# Side-chain swaps in a minibinder against an archaeal DNA-binding protein

The binder covered a patch of strands and loops, edged by a helix, on its target, a DNA-binding protein from Archaea. This surface mixed prolines and other small nonpolar side chains with charged arginines and glutamates.

Target sequence: MDLDRFADDAPADDAPGDGRVCVVATQPETFQRCRDGYYPAPRSYDRTRAAFDYMAFYRTAPVSAVTHYARVTDRVEQRRGRPGPLDEADWKALIDPFSEESVVVVFEFDEPVPLESPVESTGDAVRGAWYCSVSDLRTAGTLSALADRAET

Starting minibinder, 89 residues: QRRVNILKVFGSEEELLAGAALFQKPGLPPSPERDEAIKILRRAIFALSQGKEFPEENVETLIKIHEKSKVLTPEEKAFLARVRKRASQ

The predicted pose of the binder on its target:
């Protein structure tokens, strides 16, 4: 029997408001890997070179909201077929649908923190990477308001 | 305001997400009942992510939708029937 998280065990939302955030879209399988503590991106993606302290996760329908963020603890470069955070099944699931590249950067995190106020879409979505502050995540209210404050 | 445990009502996060997807399935005709159910299910997803319970009134509304609606698919009705059964336990 697996241990399930109880509702009152969620980690606290206490990151500094001036923390730098990279917001990315995640499909369900990718978001599950974020809960497991990592997110891979092809090396050519701008986010692998950008400076930030946290990643925040927009979850696609039916959620359609940014619900969590996580403190980045490491960035690990991996070439396919070499030892690293991803095995071949991970590569096929997380990278192959989006890219033919053979090198990724894997961001590693502490346990993701749920936002007190999820940043909901009203018909829009995150595409690529958006850069903002933790304060922006907490105060935007809607995804379109976050987009207005964020840099792309 | 009385609050209820989300997992008691919906069974699991996986089941809650699957239910929310049923009400958002492409091609379904919009209706006030479907729109309200989607809203409530999204609120439950958010509350669960935050480690919180949510208002019992939301469950009561889902049960009323189950009992009154003429427009829901068999799959949507089956999902709401399970919610009603769990809520009565």
């Amino acid at each position: 029997m697996d241990l399930d998280r109880f509702a009152d065990d969620a980690p606290a939302d206490d990151a500094p408001g001036d923390g730098r955030v990279c917001v990315v879209a995640t499909q369900p399988e990718t978001f599950q890997r974020c809960r497991d503590g990592y997110y891979p991106a092809p090396r050519s993606y701008d986010r692998t070179r950008a400076a930030f302290d946290y990643m925040a996760f927009y979850r696609t329908a039916p959620v359609s909201a940014v619900t969590h963020y996580a403190r980045v603890t490491d960035r690990v470069e991996q070439r396919r077929g070499r030892p690293g955070p991803l095995d071949e099944a991970d590569w096929k699931a997380l990278i192959d649908p989006f890219s033919e590249e053979s090198v990724v950067v894997v961001f590693e995190f502490d346990e993701p923190v749920p936002l007190e106020s999820p940043v909901e879409s009203t018909g829009d979505a995150v595409r690529g990477a958006w850069y903002c502050s933790v304060s922006d995540l907490r105060t935007a209210g809607t995804l379109s308001a976050l987009a207005d404050r964020a840099e792309t | 305001q009385r609050r209820v445990n989300i997992l008691k009502v919906f069974g699991s996060e996986e089941e809650l997400l699957a239910g929310a997807a049923l009400f958002q399935k492409p091609g379904l005709p919009p209706s006030p009942e479907r729109d309200e159910a989607i809203k409530i299910l999204r609120r439950a997803i958010f509350a669960l992510s935050q480690g919180k319970e949510f208002p019992e009134e939301n469950v009561e509304t889902l049960i009323k939708i189950h009992e009154k609606s003429k427009v829901l698919t068999p799959e949507e009705k089956a999902f709401l029937a399970r919610v009603r059964k769990r809520a009565s336990q």

All structures and binding effects described here came from computation rather than measurement. Each round applied one or more swaps to the running best, initially the starting design, and was compared with it.

Round 1. Glu13Arg, Gln24Phe and Arg42Glu were made together. On binder helix 2, Glu13 had formed salt bridges with target Arg35 and Arg59, and Gln24 had hydrogen-bonded to the backbone of target Pro62. On helix 3, Arg42 had bonded to the target backbone at Pro62 and Val63 and paired with Glu120. The variant was predicted to bind far worse. It could not be placed reliably on the target, plausibly because both charge reversals set like charges face to face.

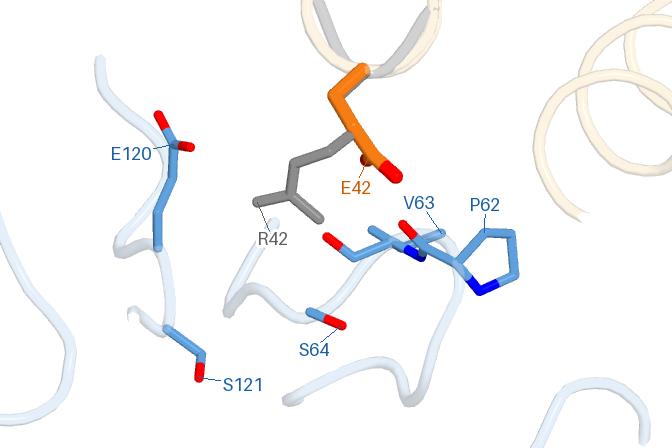
Arg42Glu overlaid on the earlier pose near target Pro62, Val63 and Glu120, with the old side chain gray, the new one orange and target residues blue. Here and below, any dashes link polar atoms that lie close in one sampled model; the description keeps to bonds found in a majority of the models.

Round 2. Arg43Lys changed a helix 3 residue that had no lasting contact with the target. The swap was predicted to be beneficial and joined the running best. Lys43 made no steady contact either, and its neighbor Arg42 lost the salt bridge to target Glu120, so the contacts did not explain the gain.

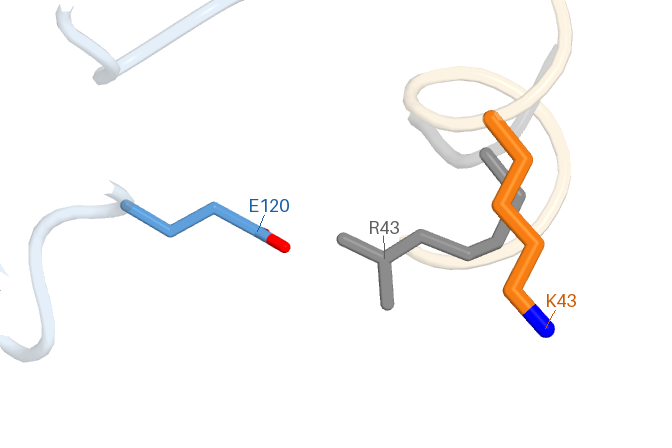
Arg43Lys, shown with target Glu120.

Round 3. Phe46Tyr added a hydroxyl to a helix 3 ring that had rested against target Ala65, Thr67, Pro118 and Glu120. A large predicted loss followed. No dependable complex emerged; the hydroxyl may have been costly to accommodate on this partly nonpolar patch.

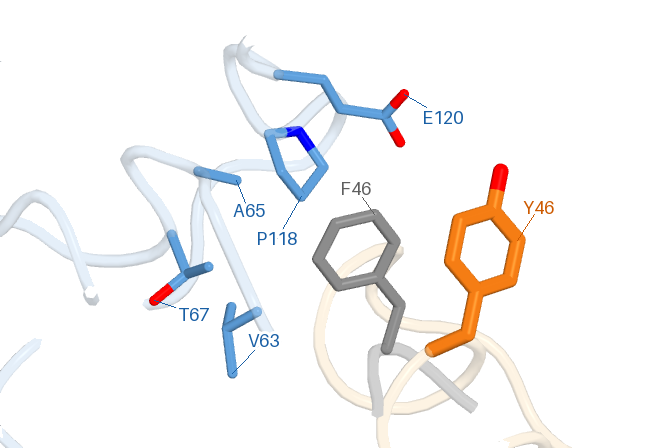
Phe46Tyr among target Ala65, Thr67, Pro118 and Glu120.

Round 4. Glu13Leu and Ala21Met altered helix 2, where the glutamate had paired with target Arg35 and Arg59 and the alanine had touched target Pro62. Together they were expected to reduce affinity sharply. The binding geometry was left uncertain. Leucine could not form salt bridges and methionine might have crowded the proline, but neither effect was isolated.

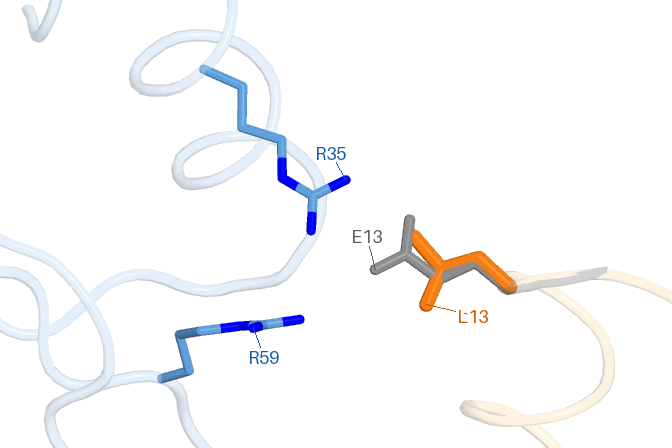
Glu13Leu overlaid on the earlier pose beside target Arg35 and Arg59.

Round 5. Ser49Met lengthened a helix 3 side chain that had only grazed target Arg35, Arg59, His68 and Pro114. This design was predicted to bind worse. Met49 lay against target Thr67, His68, Pro114 and Pro118, yet the extra packing did not help, perhaps because a nonpolar chain was a poor neighbor for the two arginines.

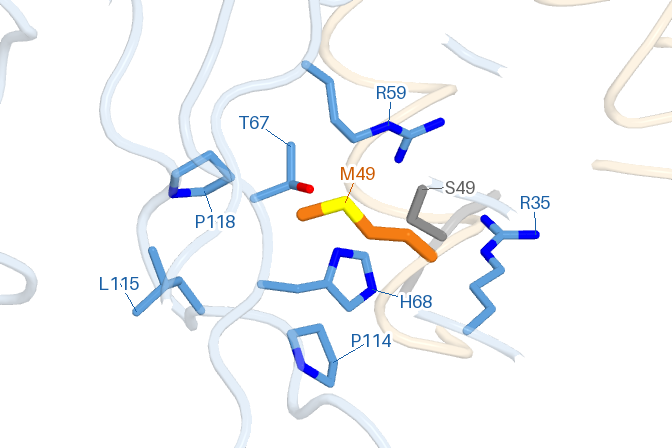
Ser49Met with target Arg35, Arg59, Thr67, His68, Pro114 and Pro118.

Round 6. Phe46Tyr and Ser49Met were combined with Gln50Arg. Phe46 had covered the patch around target Ala65 and Pro118, Ser49 had brushed the target arginines, and Gln50 had hydrogen-bonded to the backbone of target Leu115. The set was predicted to be strongly deleterious. Tyr46 bonded to the backbone of target Val63 but left Thr67, Met49 met target Thr67 and His68, and Arg50 leaned on target Glu116. Binder Glu13 lost target Arg59 and binder Ile45 lost target Val63, suggesting that the new contacts came at the expense of existing ones.

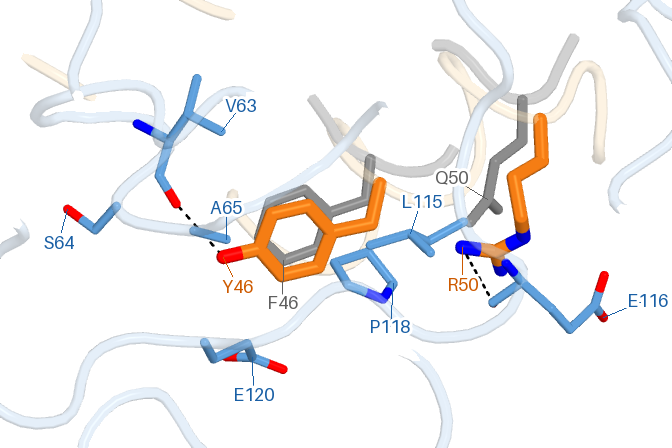
Phe46Tyr and Gln50Arg near target Val63, Ala65, Leu115, Glu116 and Pro118.

Round 7. Leu17Met was paired with Phe46Asp. Leu17, on helix 2, had lightly touched target Arg59, Pro62 and Val63, while Phe46 had lain across target Ala65, Thr67, Pro118 and Glu120. Predicted binding was far worse. The model settled on no clear arrangement. Aspartate probably sacrificed the ring's packing and repelled Glu120, although the methionine could also have contributed.

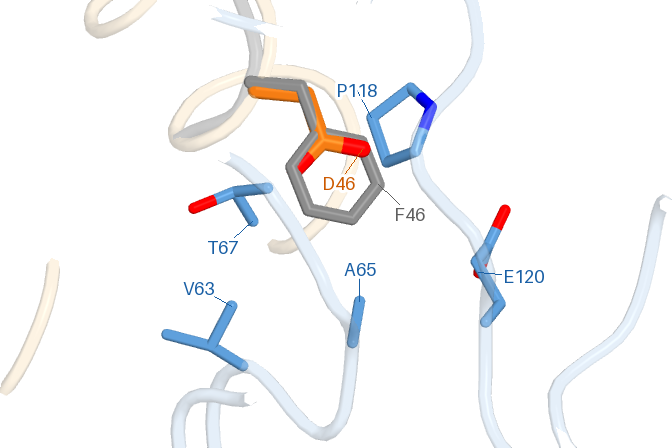
Phe46Asp overlaid on the earlier pose among target Ala65, Thr67, Pro118 and Glu120.

Round 8. The swaps were Glu13Phe, Ala21Glu and Ile38Asn. Glu13 had bridged the target arginines, Ala21 had contacted target Pro62, and Ile38 on helix 3 had no regular target partner. The result was a large predicted loss. With no trustworthy pose, lost salt bridges, a charge against the proline and a less stable binder fold all remained possible causes.

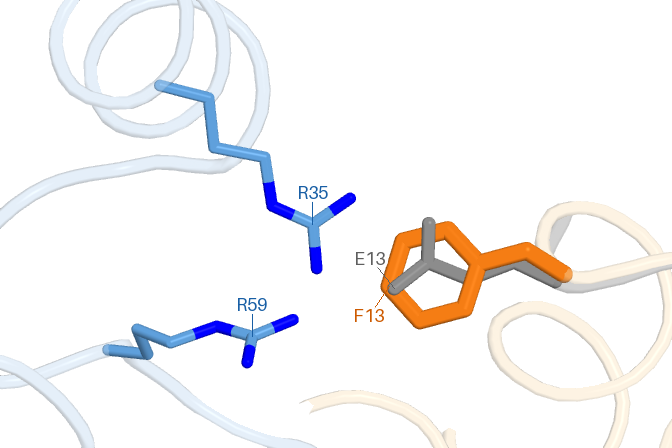
Glu13Phe overlaid on the earlier pose next to target Arg35 and Arg59.

Round 9. Ala20Lys, Gln24Tyr and Gln50Ile came together. Ala20 and Gln24 had sat against target Pro62, and Gln50 had bonded to the backbone of target Leu115. The combination was expected to reduce affinity greatly. Its contacts could not be assigned with confidence. Larger side chains may have crowded the proline, and the isoleucine side chain offered no hydrogen bond.

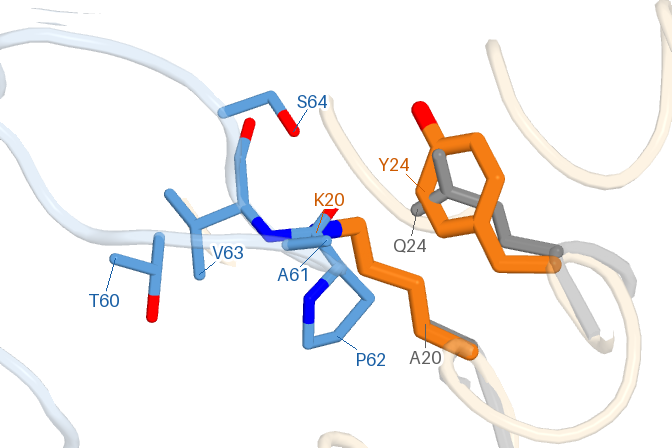
Gln24Tyr and Ala20Lys overlaid on the earlier pose along target Thr60 to Ser64.

Round 10. Glu13Asp shortened the acid that had paired with target Arg35 and Arg59. On its own, this swap was predicted to be highly deleterious. No reliable placement was found. Since the charge was unchanged, the likely explanation lay in glutamate's longer reach or its greater preference for a helix.

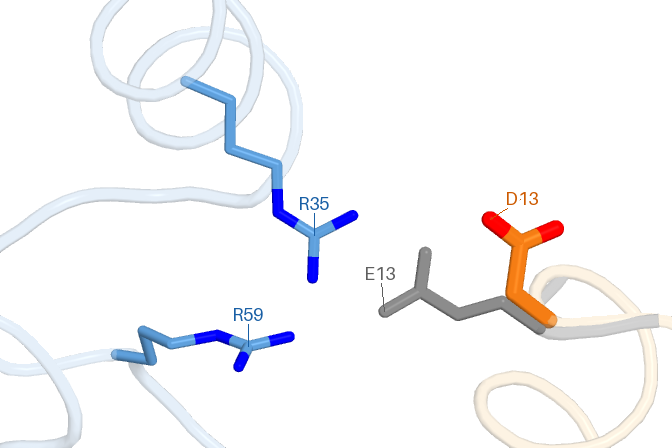
Glu13Asp overlaid on the earlier pose with target Arg35 and Arg59.

Round 11. Ser49Asp and Gln50Lys replaced the serine that had skimmed the target arginines and the glutamine bonded to the backbone of target Leu115. The design was predicted to bind far better and became the running best. Asp49 formed salt bridges with target Arg35 and Arg59 and touched His68, while binder Glu13 gave up Arg59. Lys50 lay along target Pro114 and Glu116, hydrogen-bonding to the latter's backbone. Better charge matching probably helped, though the credit could not be divided between the swaps.

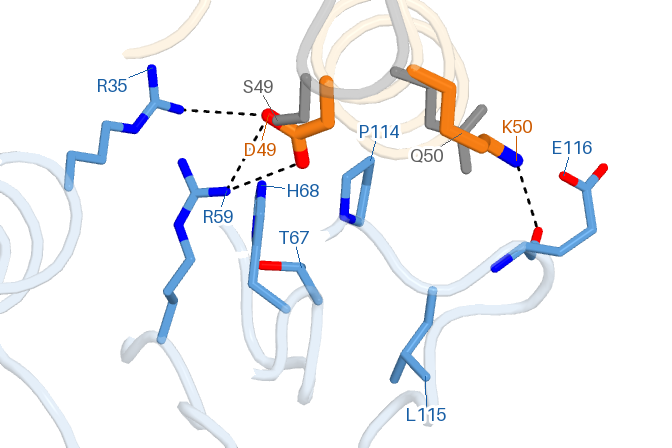
Ser49Asp and Gln50Lys with target Arg35, Arg59, His68, Pro114 and Glu116.

Round 12. Gln24Asn, Asp49His and Lys52Arg were tried together. Gln24 had bonded to the backbone of target Pro62, Asp49 had paired with both target arginines, and Lys52, in a binder loop, had paired with target Glu116. The predicted loss was large. Asn24 touched Pro62 without the hydrogen bond, Arg52 kept the salt bridge, and binder Ile45 slipped off target Val63. His49 hydrogen-bonded to target Arg59 and contacted Thr67 and His68, but lacked aspartate's salt bridges, a likely part of the cost.

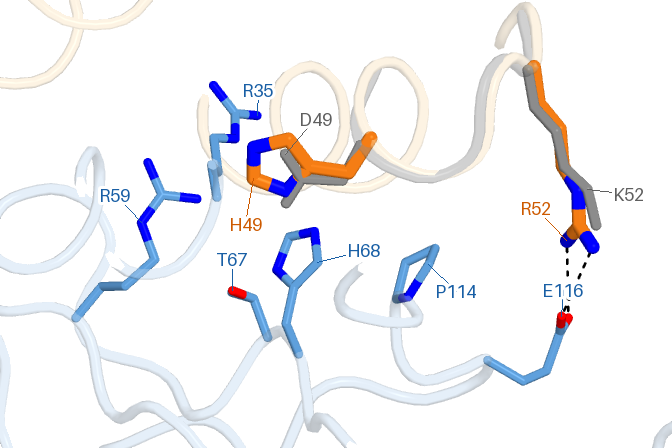
Asp49His and Lys52Arg near target Arg35, Arg59, His68 and Glu116.

Round 13. Arg2Lys affected a loop residue near the binder's N terminus with no persistent target contact. It was predicted to be neutral and was not kept. Lys2 likewise stayed clear of the target, as might be expected for a conservative swap outside the interface.

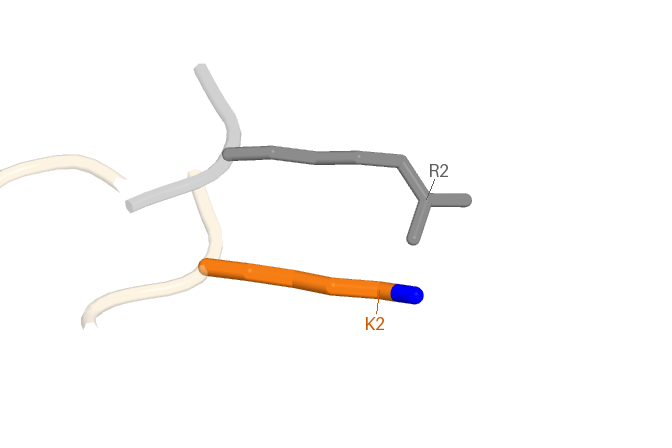
Arg2Lys, with no target residue near enough to be drawn.

Round 14. Phe46His exchanged the ring that had spanned target Ala65, Thr67, Pro118 and Glu120 for a smaller, polar one. The swap was expected to reduce affinity. His46 stayed on Pro118 and hydrogen-bonded to Glu120 but no longer packed against Ala65 or Thr67. The new bond apparently did not repay the lost packing.

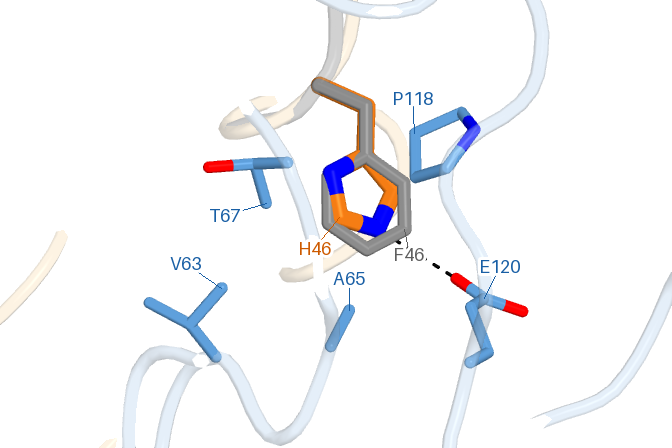
Phe46His among target Ala65, Thr67, Pro118 and Glu120.

Round 15. Gln24Val, Arg42Lys and Glu56Lys were combined. Gln24 had touched and hydrogen-bonded to target Pro62, Arg42 had bonded to the target backbone at Pro62 and Val63, and Glu56 on helix 4 had made no steady target contact. The set gave a predicted gain and was carried forward. Val24 kept only the packing against Pro62, Lys42 bonded to the Val63 backbone and formed a salt bridge with target Glu120, and Lys56 found no target partner. That salt bridge may have helped, but no swap was tested alone.

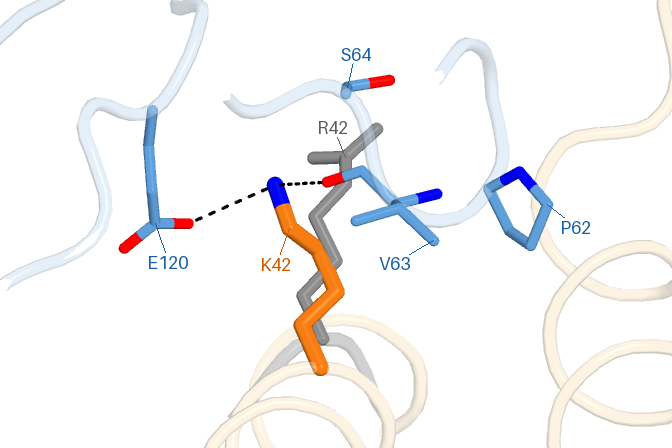
Arg42Lys beside target Pro62, Val63, Ser64 and Glu120.

The best design overall came from round 15 and carried Gln24Val, Arg42Lys, Arg43Lys, Ser49Asp, Gln50Lys and Glu56Lys. It was predicted to bind far better than the start, through a confidently modelled interface in which Glu13 again reached both target arginines.

Final sequence: QRRVNILKVFGSEEELLAGAALFVKPGLPPSPERDEAIKILKKAIFALDKGKEFPKENVETLIKIHEKSKVLTPEEKAFLARVRKRASQ

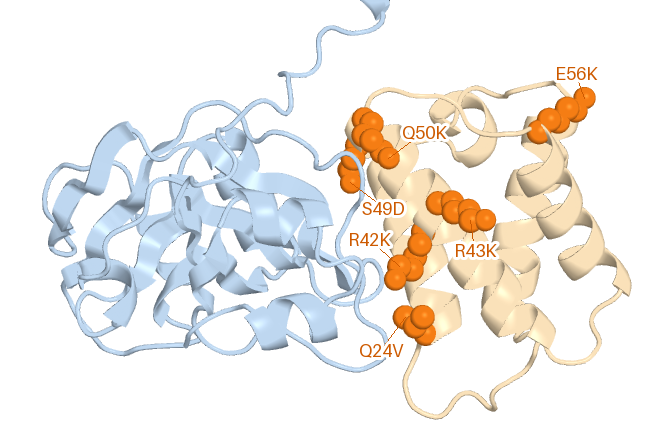
The whole final complex, with the target pale blue, the binder pale orange and side chains that differ from the start as orange spheres.

Against this target, the predictions favored acids facing Arg35 and Arg59: glutamate at binder position 13 and aspartate at 49. Phenylalanine at 46 suited the patch around target Ala65 and Pro118 better than tyrosine or histidine. Compact nonpolar side chains at 20, 21 and 24 covered target Pro62, and Ile45 covered target Val63. Lysines at 42 and 50 sat by target Glu120 and Glu116, respectively, although they, like Val24 and Asp49, were favored only as parts of combinations. The predictions argued against shortening Glu13, adding polarity at 46 or putting methionine at 49. Less directly, the combined swaps also argued against removing either acid, reversing interface charges or placing bulky side chains around target Pro62.